# Minibinder design against a Dechloromonas agitata STAS/SEC14 domain-containing protein

Target sequence: MSHFAAHGYYRISWHGDVIKVVVGDLFNREGVEQLVAEIDQAVAQGARTGWGLLLDARQWQGGTPEAFELWLTRLEGWIRAGELRAYSALYAESIQVFPGGTIRDRLTPLLPYFSSPDEAACWQWLGSQGLAVGTAG

Starting binder: SPDVDVDVEVERVRSERGRDAFKLTVTVRHKDPSKPPIPKQSLVLELDGPPEPGDEAEMRAYAERIKALYQ

Co-folded model of the target and the binder:
């Protein structure tokens, strides 16, 4: 089993029914493993029956192929478990190479998906999905 | 990692949605020949608009950054 140092910056915070995940730099599989574990822990601690995700990817620079596949695999797992109910992606306007096309294509058949460079639009859309969008909990 | 050799290839392609894109293919080989082969991995990155001069150079620079994550 190949093990590399974890790469990727992330912070998570709980806002009503929504987990905001800020990501930056380049991710590898090991970095995504750490992120997923922290999301699982936050969800378990909050005892929620369903939640939304705001991915703040404005500082995200991409990742290895296996990082993308792990992230998608875990998202699909949360969706099928009835946990993740809406996904909003906050991308920078100036990204010429758009790594999110694969994510969008995989997710749009599975759950409500919205992307915008405007954070307020992302929050408004998440609220329109019936999620409480409040202060960090 | 000092224990592997890494190669990242860049290829201009059309995505599944019919957009112009680049396919990055990562090959990681153990320097130790007794270890089992690692399957190749690939990622398709769509362009946000029409191809522009410099896109390939930008993509090759991205590939070098990806390669460094296996170090």
């Amino acid at each position: 089993m190949s093990h590399f140092a974890a790469h990727g910056y992330y912070r998570i915070s709980w806002h009503g029914d929504v987990i905001k995940v800020v990501v930056g730099d380049l991710f590898n599989r090991e970095g995504v493993e750490q992120l997923v574990a922290e999301i699982d822990q936050a969800v378990a601690q909050g005892a929620r029956t369903g939640w939304g995700l705001l991915l703040d990817a404005r500082q995200w620079q991409g990742g290895t192929p296996e990082a993308f596949e792990l992230w998608l695999t875990r998202l699909e797992g949360w969706i099928r478990a009835g946990e993740l109910r809406a996904y909003s992606a906050l991308y920078a306007e100036s990204i010429q190479v758009f790594p999110g096309g694969t994510i969008r294509d995989r997710l749009t058949p599975l759950l409500p998906y919205f992307s915008s460079p405007d954070e307020a639009a992302c929050w408004q859309w998440l609220g329109s999905q019936g999620l409480a969008v409040g202060t960090a909990g | 990692s000092p224990d592997v050799d890494v190669d990242v290839e860049v290829e201009r392609v059309r995505s599944e949605r019919g957009r112009d894109a680049f396919k990055l293919t990562v090959t990681v080989r153990h320097k130790d020949p007794s270890k089992p082969p690692i399957p190749k991995q690939s990622l398709v990155l769509e362009l946000d608009g029409p191809p522009e001069p410099g896109d390939e150079a930008e993509m090759r620079a991205y590939a070098e950054r990806i390669k460094a994550l296996y170090q």

All structures here are modeled, and every effect on binding is a prediction drawn from them, not a measurement.

## Helix 1 and the sheet

Modeling suggests that, with E58V and Y62S, the binder loses much of its affinity for the target. In helix 1, binder E58 has no lasting contact, whereas Y62 lies against target L26 and hydrogen-bonds to the G63 backbone. Serine is probably too short to do either, but the variant cannot be placed reliably and the starting design stays.

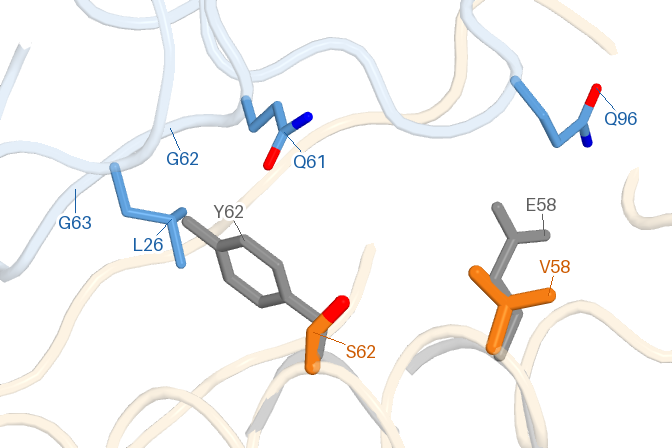
Y62S and E58V on the earlier design's pose near target L26, Q61, G62, G63 and Q96, with old side chains gray, new ones orange and target residues blue. In every panel, a dashed line is a polar contact in that particular model; the text follows the consensus of the predictions, so the two can differ.

V4F with L45F is predicted to improve binding. In strand 1, binder F4 keeps the valine's contact with target F4 and adds H3. In strand 3, position 45 trades target V97 for F98 while keeping P99. Aromatic rings plausibly cover these ring-rich patches better. Both substitutions carry forward into the best design so far.

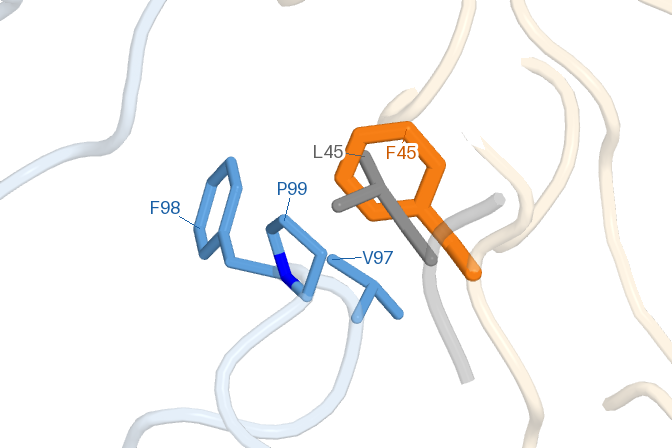
L45F beside target V97, F98 and P99.

The modeled interaction between the target and the L43M/L69F variant suffers badly. Binder L43, in strand 3, originally covers target P65 and F68, while L69, in helix 1, meets H7, L26, N28 and T64. The binder now docks differently, with M43 on target L26 and F69 on P65, F68, F98 and P99. The pair is discarded.

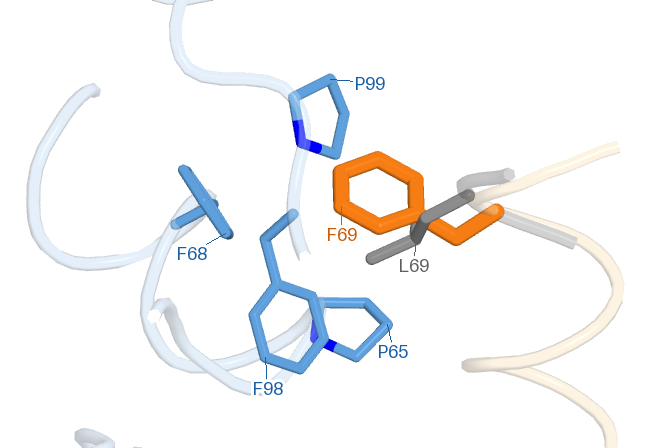
L69F with target P65, F68, F98 and P99, the old binder overlaid on the new pose.

The V28G/E58D variant should bind far less tightly than the best design so far. Binder V28 only grazes target F4, and G28 and D58 make no lasting contact. Elsewhere, contacts with target H3 and E66 disappear. Glycine may loosen strand 2, since the contacts alone hardly explain so large a loss.

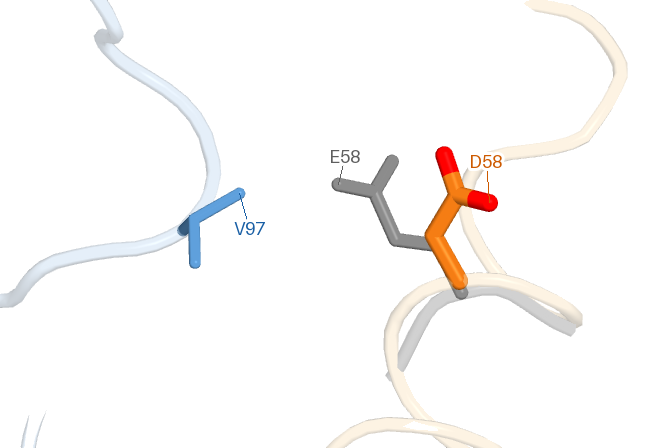
E58D near target V97.

Per the model, F4M with R65H probably lowers affinity sharply. The pair removes the binder's ring from target H3 and F4, along with the helix 1 arginine that rests on target L26 and hydrogen-bonds to Q61. Histidine may lack the reach, though no dependable pose emerges to show it.

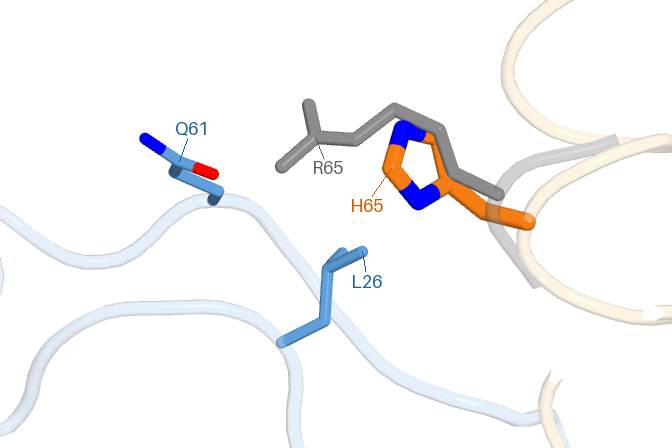
R65H on the earlier design's pose, with target L26 and Q61.

The R17I/Y70P variant's engagement with the target likely fades markedly. Binder Y70 touches target F4, T64 and E66 and hydrogen-bonds to E66, whereas proline holds no contact and may distort the helix end. The binder reorients, and loop position 17 moves from the fringe of target D105 to F4.

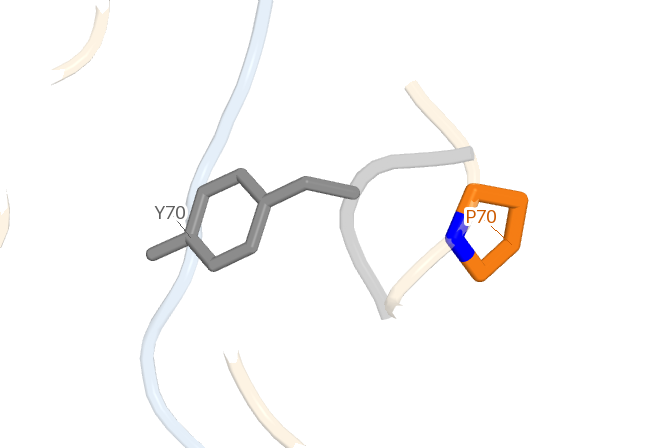
Y70P, with the old binder overlaid on the new pose and no target residue close enough to draw.

Modeling suggests that M59L with Y62L costs the binder much of its affinity. Binder M59 has no stable contact here, but Y62 meets target L26 and G62 and bonds to the G63 backbone. Leucine lacks the hydroxyl for that bond, a possible cause, although the variant's placement is uncertain.

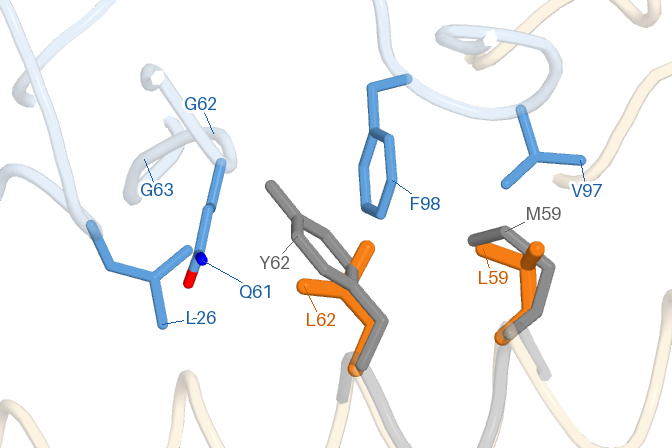
Y62L and M59L on the earlier design's pose, near target L26, G62, G63 and V97.

## Strand 3, its flanking loops and helix 1

Q41F with L43A is predicted to weaken binding greatly. Binder Q41 lies against target P65 and E66, and L43 against P65 and F68. Alanine would leave that nonpolar patch largely uncovered, and phenylalanine may suit the acidic E66 poorly. The model finds no convincing arrangement.

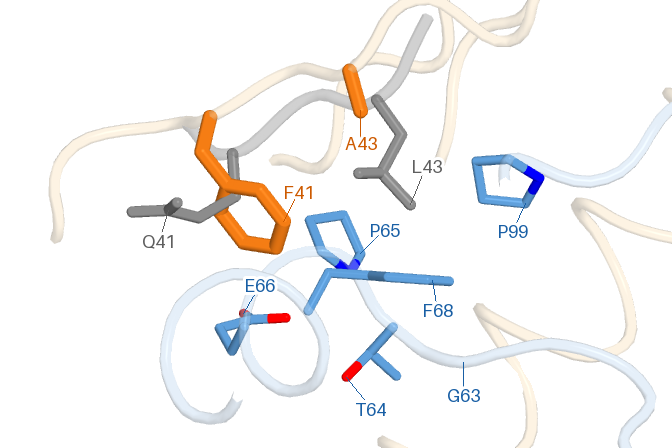
L43A and Q41F on the earlier design's pose, near target P65, E66 and F68.

The predicted interaction with the L47I/R65Q variant suffers heavily. Binder loop residue L47 only brushes target V97, so losing R65's contacts with target L26 and Q61 is the more obvious suspect. Glutamine can hydrogen-bond but is shorter and uncharged. Its contacts are unknown because the docking is unresolved.

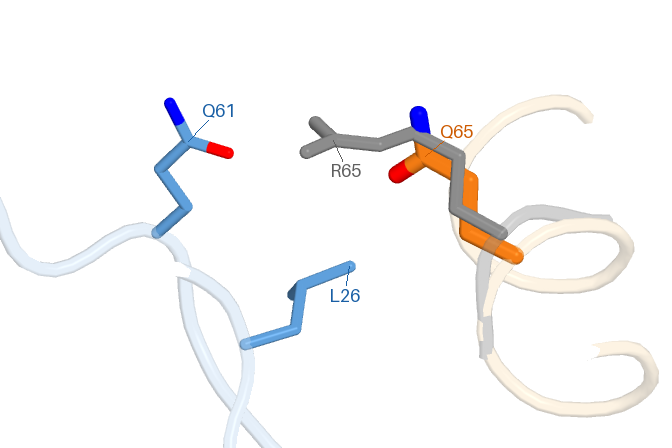
R65Q on the earlier design's pose, with target L26 and Q61.

The E46D/M59F variant should bind much less tightly than the best design so far. Binder E46 sits at the margin of target Q96, and M59 has no persistent partner. These sparse contacts do not explain the result, and the variant has no trustworthy pose.

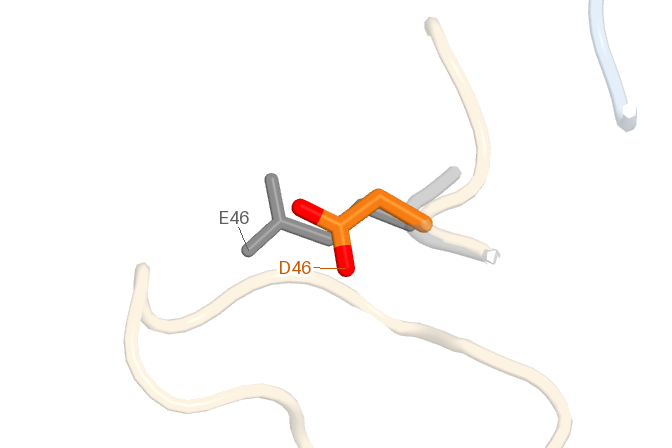
E46D on the earlier design's pose, with no target residue near enough to draw.

Per the model, L47I with R65V probably lowers affinity steeply, again leaving the placement uncertain. Valine cannot reproduce binder R65's hydrogen bond to target Q61. Because L47I accompanies both R65Q and R65V, however, its own effect near target V97 cannot be separated.

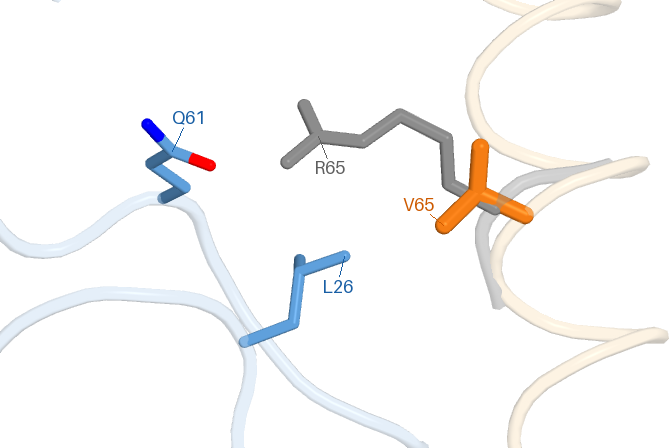
R65V on the earlier design's pose, with target L26 and Q61.

The Q41N/S42K variant's engagement likely falls off severely. Asparagine shortens the binder side chain that spans target P65 and E66, while lysine puts a long, charged group where S42 just skims P65. Either change could matter, and the model cannot settle on a pose.

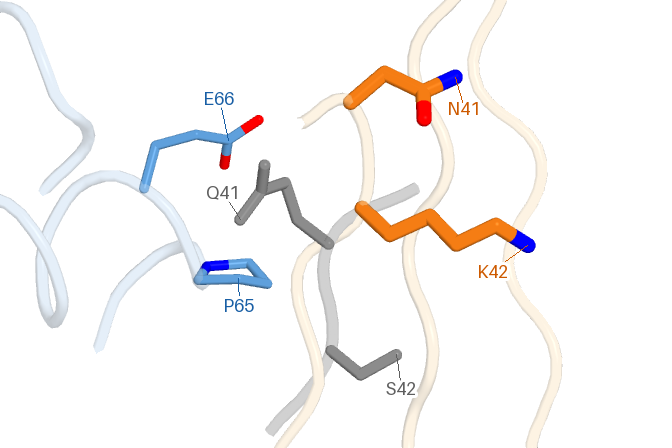
Q41N and S42K on the earlier design's pose, beside target P65 and E66.

Modeling suggests that, with K40P and Q41E, the binder gains affinity. Loop position 40 has no regular contact before or after. Binder E41 keeps target P65 but lets go of E66, V44 gains a backbone hydrogen bond to target T102, and F45 loses target F98. Proline may stiffen the entry to strand 3, while glutamate preserves glutamine's length. This becomes the best design so far.

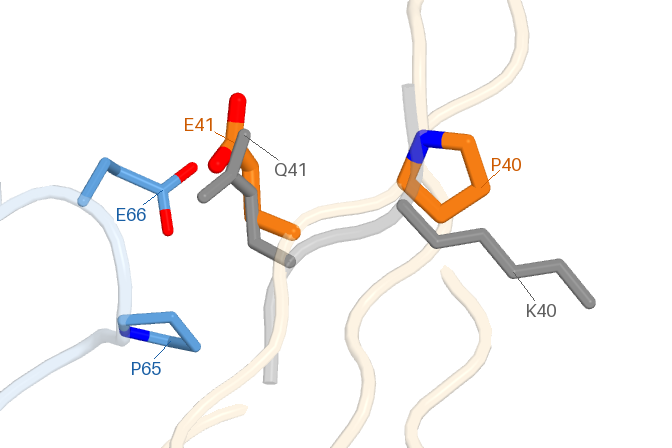
Q41E and K40P near target P65 and E66.

## Helix 1 and its neighbors on the strands

E58F with M59I is predicted to improve binding. Binder E58 only skirts target Q96 and V97, whereas F58 settles against V97, taking over from position 59, which now just grazes it. A ring plausibly suits this nonpolar spot better than a carboxylate. Binder F45 regains target F98, and E46 no longer sits close to the like-charged target D105, although the T102 bond and binder L24's contact with target P65 go. Both substitutions are kept in the best design so far.

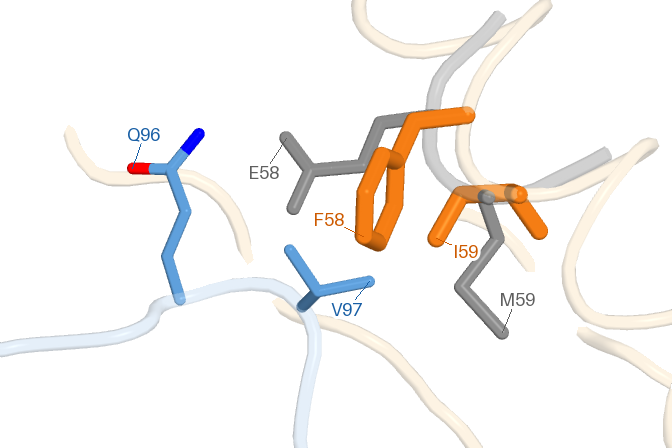
E58F and M59I beside target Q96 and V97.

The modeled interaction with the F4I/L69V variant suffers greatly. Binder I4 retains target F4 but not H3. Binder V69 keeps target H7 and L26 but loses T64 and N28, including a backbone hydrogen bond to N28. The smaller side chains seem to cover too little, and like charges also meet: binder R19 with target R104, and binder E46 with target D105.

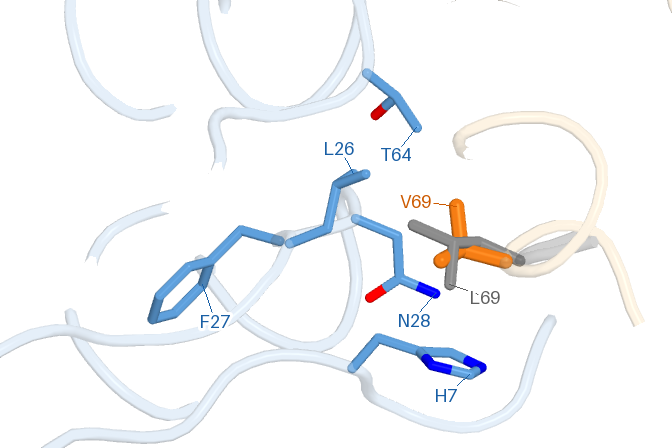
L69V among target H7, L26, F27, N28 and T64.

The D55A/Y62I variant should bind far less tightly than the best design so far. Binder position 55 stays peripheral, near target Q96. Binder I62 merely brushes target L26 and Q61, giving up the tyrosine's contact with G62 and its bond to G63. Neighboring binder I66 also loses target T64. As with serine and leucine, the missing phenol is a likely cause.

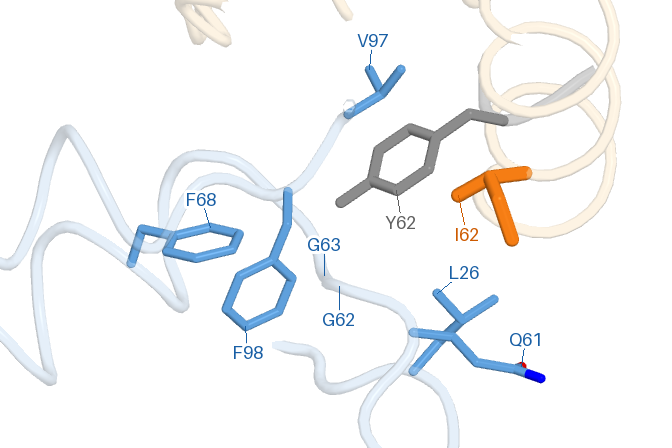
Y62I with target L26, Q61, G62 and G63.

Per the model, L24M with I59T probably lowers affinity substantially. Position 24, in strand 2, loses its faint contact with target P65. In a shifted pose, binder T59 meets target P99 and hydrogen-bonds to T102, while binder S1 loses target F4 and binder F45 loses target F98. The new bond apparently does not make up for the displacement.

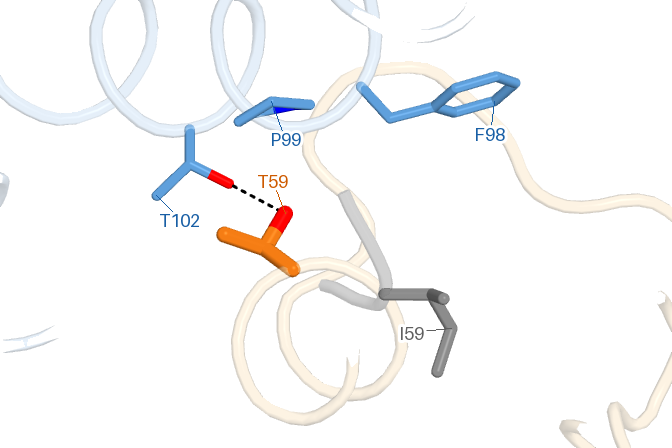
I59T with target F98, P99 and T102, the old binder overlaid on the new pose.

## The assembled interface

The best design overall carries V4F, K40P, Q41E, L45F, E58F and M59I. It is predicted to bind far better than the starting design, and its interface is modeled with confidence.

Its sequence: SPDFDVDVEVERVRSERGRDAFKLTVTVRHKDPSKPPIPPESLVFELDGPPEPGDEAFIRAYAERIKALYQ

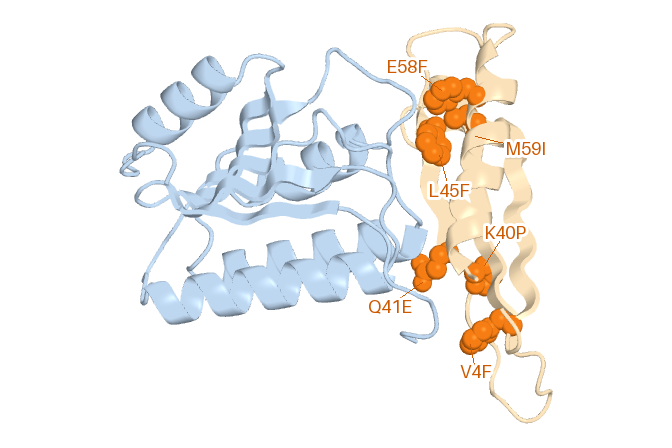
The whole complex, with the target pale blue, the binder pale orange and side chains that differ from the start as orange spheres.

## What the target wants from a binder

The predictions favor aromatic cover at two patches: binder F4 against target H3 and F4, and binder F45 and F58 against the target's V97–P99 loop. Between them, binder V26, E41 and L43 surround target P65, with L43 also reaching F68. Binder R17 adds a salt bridge to target D105, though it lies near R104.

Along helix 1, the models favor long side chains that combine surface contact with a hydrogen bond: Y62 to the target's G63 backbone, R65 to target Q61, and Y70 to target E66. Binder I66 and L69 supply aliphatic contact around target T64, with L69 also reaching H7, L26 and N28.

The predictions argue against replacing binder F4, L43, Y62, R65, L69 or Y70, shortening position 41, or putting glycine in strand 2. New contacts that come with a displaced binder also fare poorly. Every substitution was modeled with a partner, so these single-position preferences remain inferences.